Designing a minibinder against a Streptomycetaceae helix-turn-helix domain-containing protein

Target sequence: MTTAIAPSARVLCTVEAAAELLSLGRSTVYELMAAGELPFVKVGRARRIRRTDVDAFAAQLPPQPV

Starting binder: SIDADILRSYIAKIEKVRDTDPAEIQYVMDEAQDPIEEALARNPSPALLSLADRYDAAVDSYFAGEDASPETRKRAVATILSLLREIIAAL

Backbone model:
């Protein structure tokens, strides 16, 4: 193995990365964080979202009516 | 300076959105942390470090004030803008 970290081992996302993963606008992600619907942590001054919380948020979304 | 010009651009962005969506304001405030850190790395004075810490605390306070009155939100934004101007002056 030529790398120290496998791609699947990423555990923290920036707000921008979380928005990209969810296909949402960044302001929408901030609204979710402020509402307590998308948990986040601060590392120093940086807000980060655990990848598992991004995945859990997506998994719990209800299907939209057709 | 380049640092000052970048920080002035963030002041302009905040001014543009300050009467709109709080989430837009929050995003711009968080984005400004990067150029503040870069400026601090170039000039790690105690004054600039203190201002950077006060800016971070003010941004955290804005985020935590989700049910704050419009007056409180406006005052918090004014504090953020004042801190950015002080940071520029301390460069």
């Amino acid at each position: 193995m030529t790398t120290a970290i496998a791609p699947s081992a990423r555990v923290l996302c920036t707000v921008e990365a979380a928005a990209e993963l969810l296909s949402l606008g960044r302001s929408t992600v901030y609204e979710l964080m402020a509402a307590g619907e998308l948990p986040f942590v601060k590392v120093g001054r940086a807000r980060r979202i655990r990848r598992t919380d991004v995945d859990a948020f997506a998994a719990q979304l209800p299907p939209q009516p057709v | 300076s380049i640092d000052a010009d970048i920080l002035r651009s963030y002041i302009a962005k905040i001014e543009k959105v300050r009467d709109t969506d709080p989430a837009e304001i929050q995003y711009v405030m968080d984005e400004a942390q990067d150029p503040i850190e870069e400026a601090l790395a170039r000039n790690p004075s105690p004054a600039l470090l203190s201002l950077a810490d006060r800016y971070d605390a003010a941004v955290d306070s804005y985020f935590a004030g989700e049910d704050a009155s419009p007056e409180t939100r406006k005052r918090a934004v004014a504090t953020i803008l004042s801190l950015l101007r002080e940071i520029i002056a301390a460069l």

Every structure and outcome described here is a model's prediction, and none has been verified by measurement.

1. Q: With the starting binder as the reference, is p.Asp30His with p.Glu37Asp and p.Asp60Glu a gain, a loss or neutral for binding? A: A predicted loss, so the reference stays. Neither design settles into a reliable pose, which leaves no contacts to explain the difference.

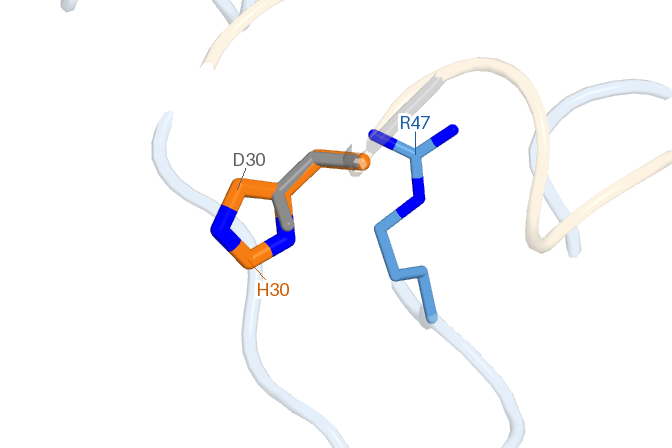
Binder p.Asp30His near target Arg47, with the old binder laid onto the new pose; in all close-ups the old side chain is gray, the new one orange and target residues blue. Here and below, any dashes link polar atoms that lie close in one sampled model; some don't hold up in repeat predictions, and the text doesn't count them.

2. Q: Could you check whether p.Ala23Gly, p.Gln26Ala and p.Glu66Met together make a better binder? A: Yes, in the model, and this becomes the reference. A defined pose appears. In the binder's second helix, Gly23 grazes target Ser27, Tyr30 and Glu31, and Ala26 rests on target Tyr30. Loop residue Met66 lies against target Glu31 and Ala34. Smaller side chains may let the helices approach, while methionine removes a likely repulsion between glutamates.

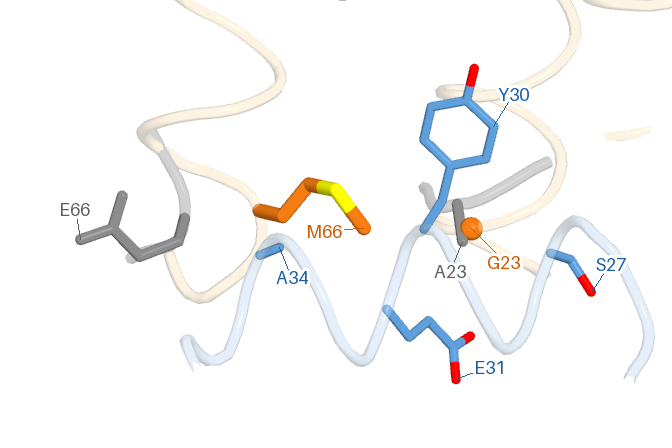
Binder p.Ala23Gly and p.Glu66Met with target Ser27, Tyr30, Glu31 and Ala34.

3. Q: Is p.Asp53Glu with p.Asp60Met, both in the third helix, worth pursuing? A: No, it is predicted to bind worse. In the reference, Asp53 forms a salt bridge with target Arg45, and Asp60 with target Lys42 and Arg47. The candidate has no dependable pose, perhaps because methionine cannot balance those positive charges.

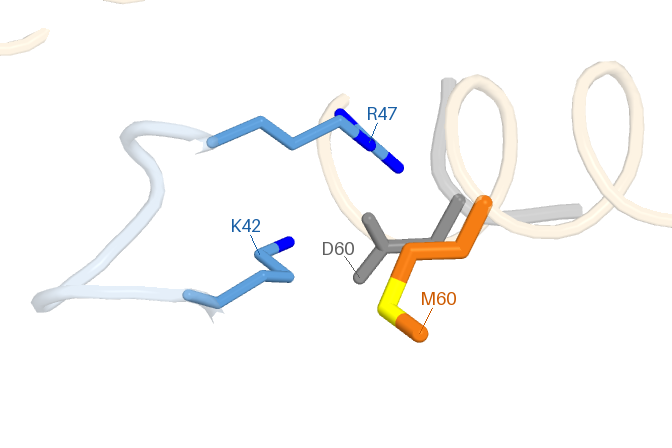
Binder p.Asp60Met with target Lys42 and Arg47.

4. Q: Would p.Gln33Lys with p.Asp56Ser make binding worse or better? A: Worse, by prediction. Binder Gln33 and Asp56 lie against target Arg45, and Asp56 also pairs with target Lys42. Adding a positive charge and removing a negative one probably suits this basic patch poorly, and the pose becomes uncertain.

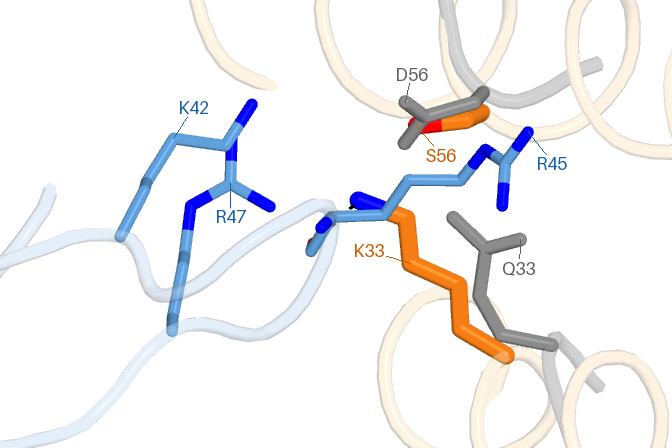
Binder p.Gln33Lys and p.Asp56Ser with target Lys42, Arg45 and Arg47.

5. Q: Gain, loss or neutral for p.Gly23Thr with p.Phe63Met? A: A computed loss, with no clear pose. Phe63, in the binder's third helix, covers a largely hydrophobic patch of target Tyr30, Met33, Ala34, Phe40 and Arg47. Flexible methionine may fit it less well, or threonine may crowd the spot where Gly23 meets the target.

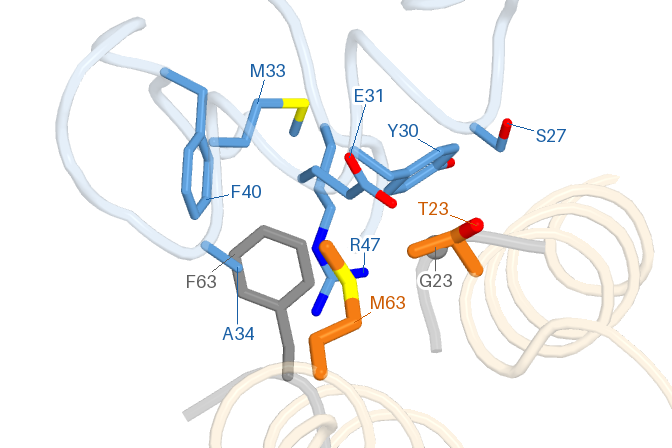
Binder p.Phe63Met and p.Gly23Thr with target Ser27, Tyr30, Glu31, Met33, Ala34, Phe40 and Arg47.

6. Q: Is the candidate with p.Tyr27Glu and p.Phe63Ser a better binder than the reference? A: No, it is modelled as poorer, and cannot be placed reliably. Binder Tyr27 hydrogen-bonds to target Arg26 and rests against it and target Tyr30. Replacing both this ring and Phe63 with polar side chains probably gives up too much packing.

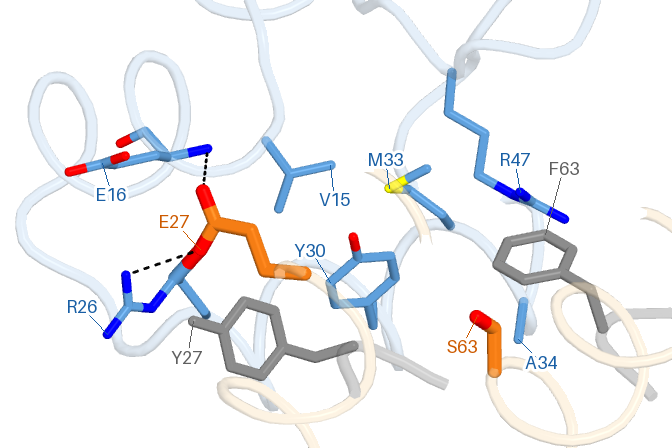
Binder p.Tyr27Glu and p.Phe63Ser with target Val15, Glu16, Arg26, Tyr30, Met33, Ala34 and Arg47.

7. Q: Is p.Leu40Thr with p.Phe63Gln worth taking further? A: No, expected binding is worse, and the pose is again unresolved. Binder Leu40 only brushes target Arg45, so the likelier cause is polar glutamine facing the hydrophobic patch that Phe63 covers.

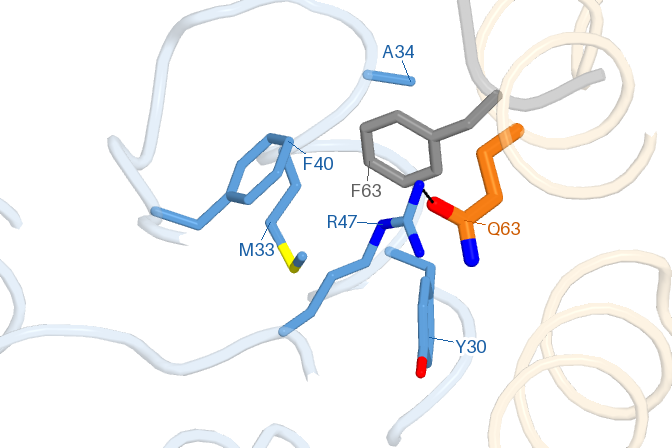
Binder p.Phe63Gln with target Tyr30, Met33, Ala34, Phe40 and Arg47.

8. Q: Would p.Tyr10Glu with p.Phe63Leu hurt or help binding? A: It helps greatly in the prediction, giving a new reference. Position 10, in the first helix, makes no lasting target contact either way. Leu63 touches the patch more lightly than phenylalanine. Binder Gln33 stops packing against target Arg45, but Ala52 starts, and Asp56 gains a salt bridge and a backbone hydrogen bond with target Arg47. A compact hydrophobic residue may let the third helix seat better, though neither substitution is tested alone.

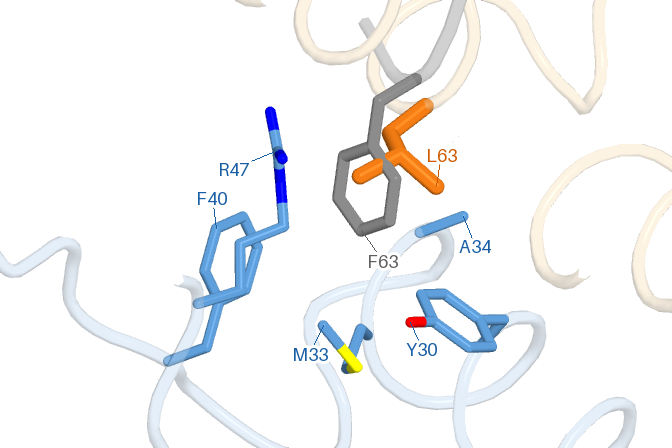
Binder p.Phe63Leu with target Tyr30, Met33, Ala34, Phe40 and Arg47.

9. Q: How would you label p.Gln33Leu with p.Asn43His: gain, loss or neutral? A: A predicted gain, and both are carried forward. Binder Gln33 hydrogen-bonds to the backbone of target Arg45, whereas Leu33 packs against that residue, plausibly using arginine's long hydrocarbon stem. Loop position 43 has no stable target contact before or after.

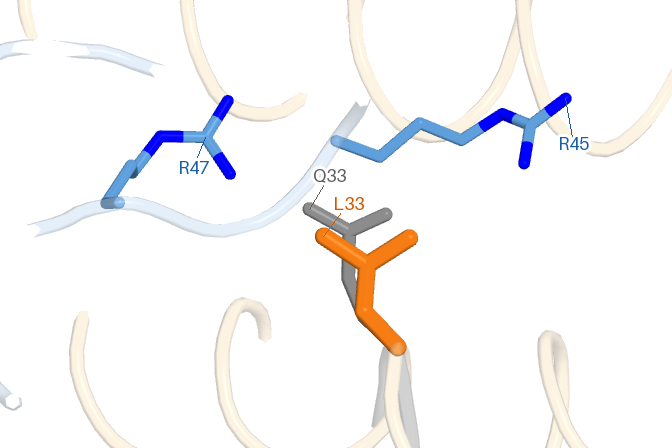
Binder p.Gln33Leu with target Arg45 and Arg47.

10. Q: Do p.Leu49Met, p.Asp53Ala and p.Asp56Glu together give a better binder? A: No, a far poorer one in the model. Met49 loses leucine's faint contact with target Arg45, and Ala53 gives up the salt bridge to it. Glu56 still pairs with target Lys42 but loses its bonds to Arg47. Binder Ala52 and Val59 also lose packing. Although Leu63 packs more closely, that apparently cannot repay the disrupted charge network.

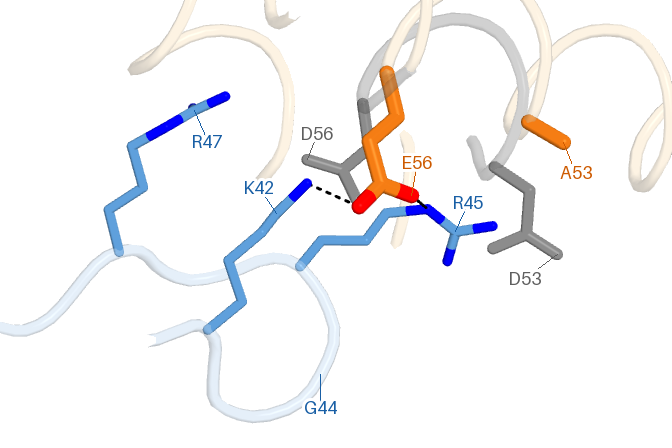
Binder p.Asp56Glu and p.Asp53Ala with target Lys42, Gly44, Arg45 and Arg47.

11. Q: Is p.Glu31Lys with p.Leu49Glu worth pursuing? A: Yes, it is predicted to bind better and becomes the reference. Binder Glu31 has no regular partner, but Lys31 forms a salt bridge with target Glu16, which binder Tyr27 now also contacts. Glu49 turns leucine's glancing contact with target Arg45 into a salt bridge and a backbone hydrogen bond. Each new charge meets its opposite, so both may contribute.

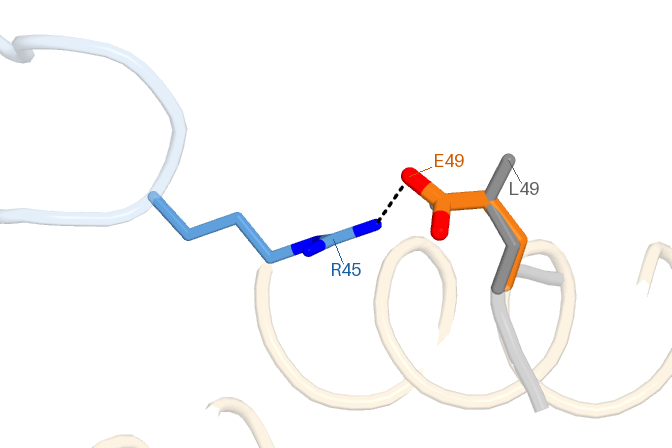
Binder p.Leu49Glu with target Arg45.

12. Q: Would p.Glu24Asp with p.Asp56Tyr leave binding worse or better? A: Worse, as computed. The shorter Asp24 loses the salt bridge to target Arg26 and just grazes target Ser27. Tyr56 lies against target Lys42, Arg45 and Arg47 and keeps the backbone hydrogen bond, but cannot form salt bridges. Binder Asp60 also loses its pairing with Lys42. Extra packing around Arg47 seems a poor trade for charge.

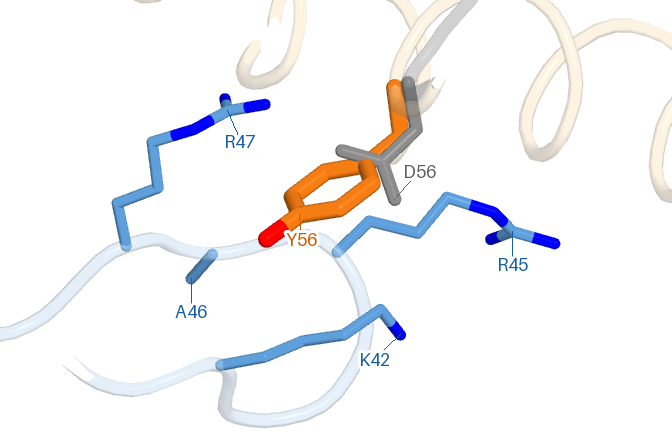
Binder p.Asp56Tyr with target Lys42, Arg45, Ala46 and Arg47.

13. Q: Is the combination of p.Leu33Met, p.Glu37Arg and p.Leu40Glu a gain, a loss or neutral? A: A modelled loss. Met33 packs against target Arg45 as leucine does, and Glu40 gains a salt bridge to it. However, binder positions 37 and 49 lose theirs, and Arg37 finds no partner, possibly repelled by the target's positive charge.

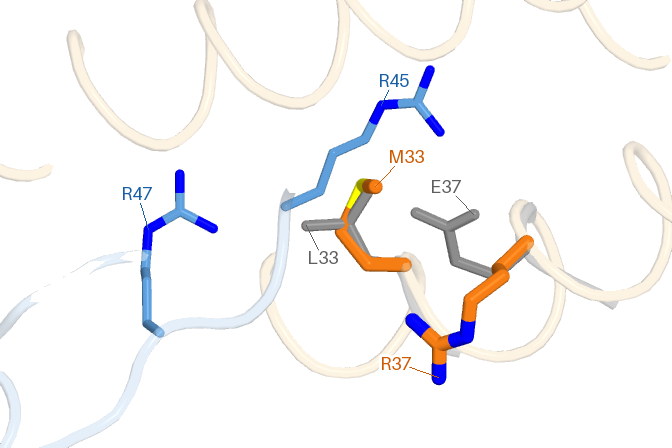
Binder p.Leu33Met and p.Glu37Arg with target Arg45 and Arg47.

14. Q: Could you check whether p.Tyr27Leu, p.Glu37Pro and p.Asp53Glu improve on the reference? A: No, predicted binding is much poorer. Leu27 keeps contact with target Arg26 and Tyr30 but loses Glu16. Neither Pro37 nor Glu53 forms a salt bridge with target Arg45, and binder Glu24 parts from target Arg26. Proline may distort the second helix, which would fit Leu33 also losing its packing on Arg45.

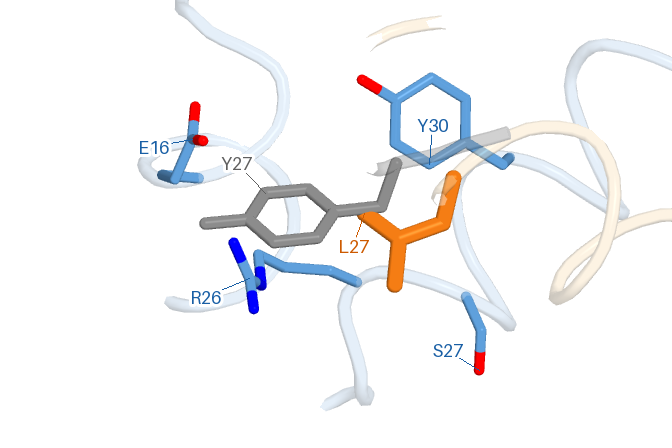
Binder p.Tyr27Leu with target Glu16, Arg26, Ser27 and Tyr30.

15. Q: Does p.Gly23Thr with p.Met66Val merit pursuing? A: No, it is expected to bind worse. Thr23 retains only a light touch on target Ser27, and the shorter Val66 hardly reaches target Glu31 and Ala34. Binder Asp21 no longer sits near the like-charged target Glu31, and Leu63 gains packing, but looser contact with this target helix seems to matter more.

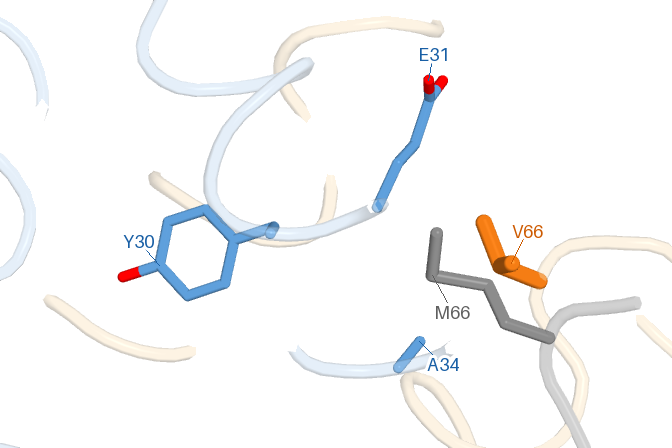
Binder p.Met66Val with target Tyr30, Glu31 and Ala34.

16. Q: Would p.Ala52Tyr with p.Asp53Asn weaken or strengthen binding? A: Weaken it greatly, by prediction. Tyr52 still lies against target Arg45, while Asn53 reduces a salt bridge to a hydrogen bond. Binder Leu33, Glu37 and Glu49 each lose an interaction with that arginine, suggesting that added bulk, lost charge or both unsettle it.

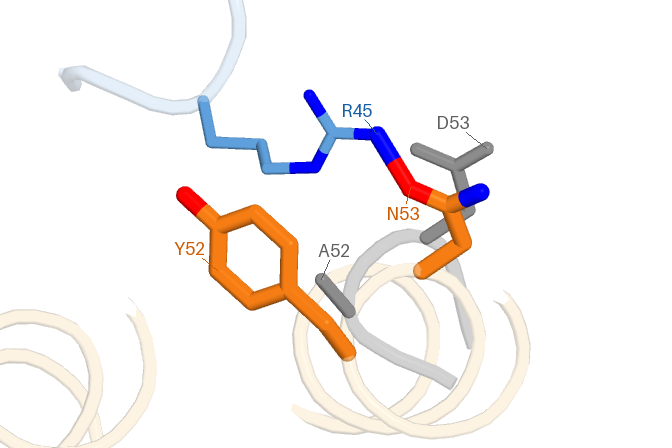
Binder p.Ala52Tyr and p.Asp53Asn with target Arg45.

17. Q: Gain, loss or neutral for p.Asp30Tyr with p.Asp53Tyr? A: A large predicted loss, with no trustworthy pose. Binder Asp30 hydrogen-bonds to target Tyr30 and pairs with target Arg47, while Asp53 pairs with target Arg45. Bulky neutral rings cannot supply those charges and may not fit.

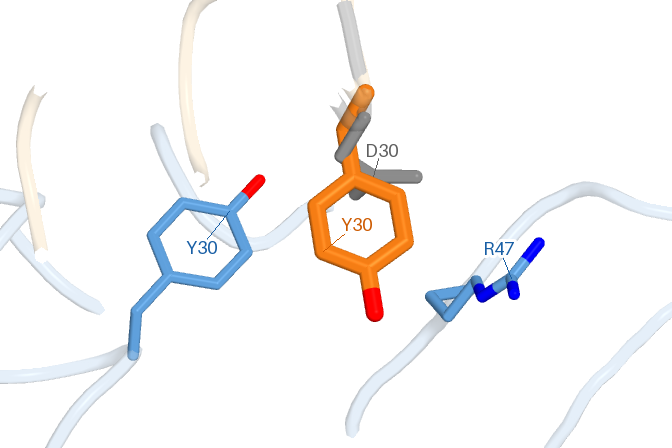
Binder p.Asp30Tyr with target Tyr30 and Arg47.

18. Q: Is the binder with p.Tyr27Met and p.Asp56Tyr better than the reference? A: No, it is modelled as far poorer and loses its defined pose. Tyr56 again removes the charge facing target Lys42 and Arg47. Since candidate 12 holds a pose with Tyr56, losing binder Tyr27's ring against target Glu16, Arg26 and Tyr30 probably adds to the damage.

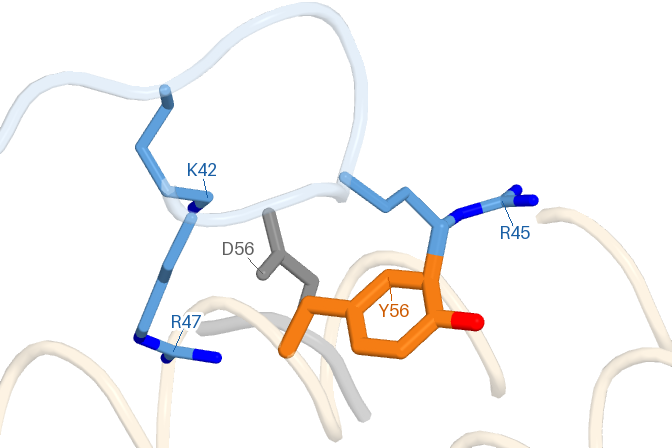
Binder p.Asp56Tyr with target Lys42, Arg45 and Arg47.

19. Q: Is p.Asp53Glu with p.Met66Leu worth pursuing? A: No, computed binding is worse. Glu53 keeps the salt bridge to target Arg45, and Leu66 still lies against target Glu31 and Ala34. Yet binder Glu49 loses its backbone hydrogen bond to Arg45, and Ala52 its packing there, so the longer acid may shift the arginine.

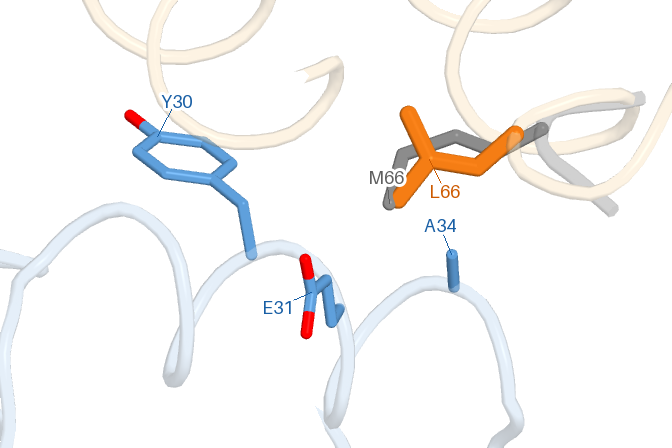
Binder p.Met66Leu with target Tyr30, Glu31 and Ala34.

The best design overall is candidate 11, which has a confidently modelled interface and is predicted to bind far better than the start. It carries p.Tyr10Glu, p.Ala23Gly, p.Gln26Ala, p.Glu31Lys, p.Gln33Leu, p.Asn43His, p.Leu49Glu, p.Phe63Leu and p.Glu66Met.

Final binder: SIDADILRSEIAKIEKVRDTDPGEIAYVMDKALDPIEEALARHPSPALESLADRYDAAVDSYLAGMDASPETRKRAVATILSLLREIIAAL

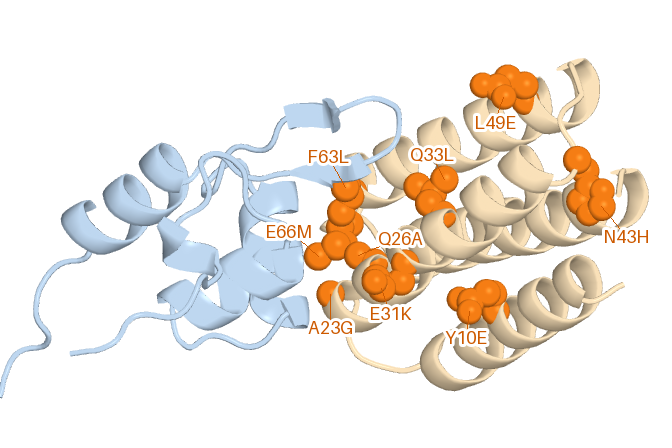
The final complex, with the target pale blue, the binder pale orange and side chains that differ from the start as orange spheres.

For this target, the predictions favor an acidic binder face against target Lys42, Arg45 and Arg47. Binder Glu37, Glu49 and Asp53 surround Arg45, Asp56 and Asp60 pair with Lys42 and Arg47, and Asp30 links Arg47 to target Tyr30. Modest hydrophobic side chains, binder Leu33, Ala52 and Val59, pack against the arginines.

Along the target's helices, the predictions favor small residues at binder positions 23 and 26, tyrosine at 27, leucine at 63 and methionine at 66. Binder Glu24 and Lys31 complement target Arg26 and Glu16.

They disfavor neutralizing or reversing the acids, lengthening Asp53 or Asp56, crowding Arg45 with aromatic rings, putting proline in the second helix and making position 63 polar. Because every candidate combines substitutions, these preferences are inferences from the combinations tried.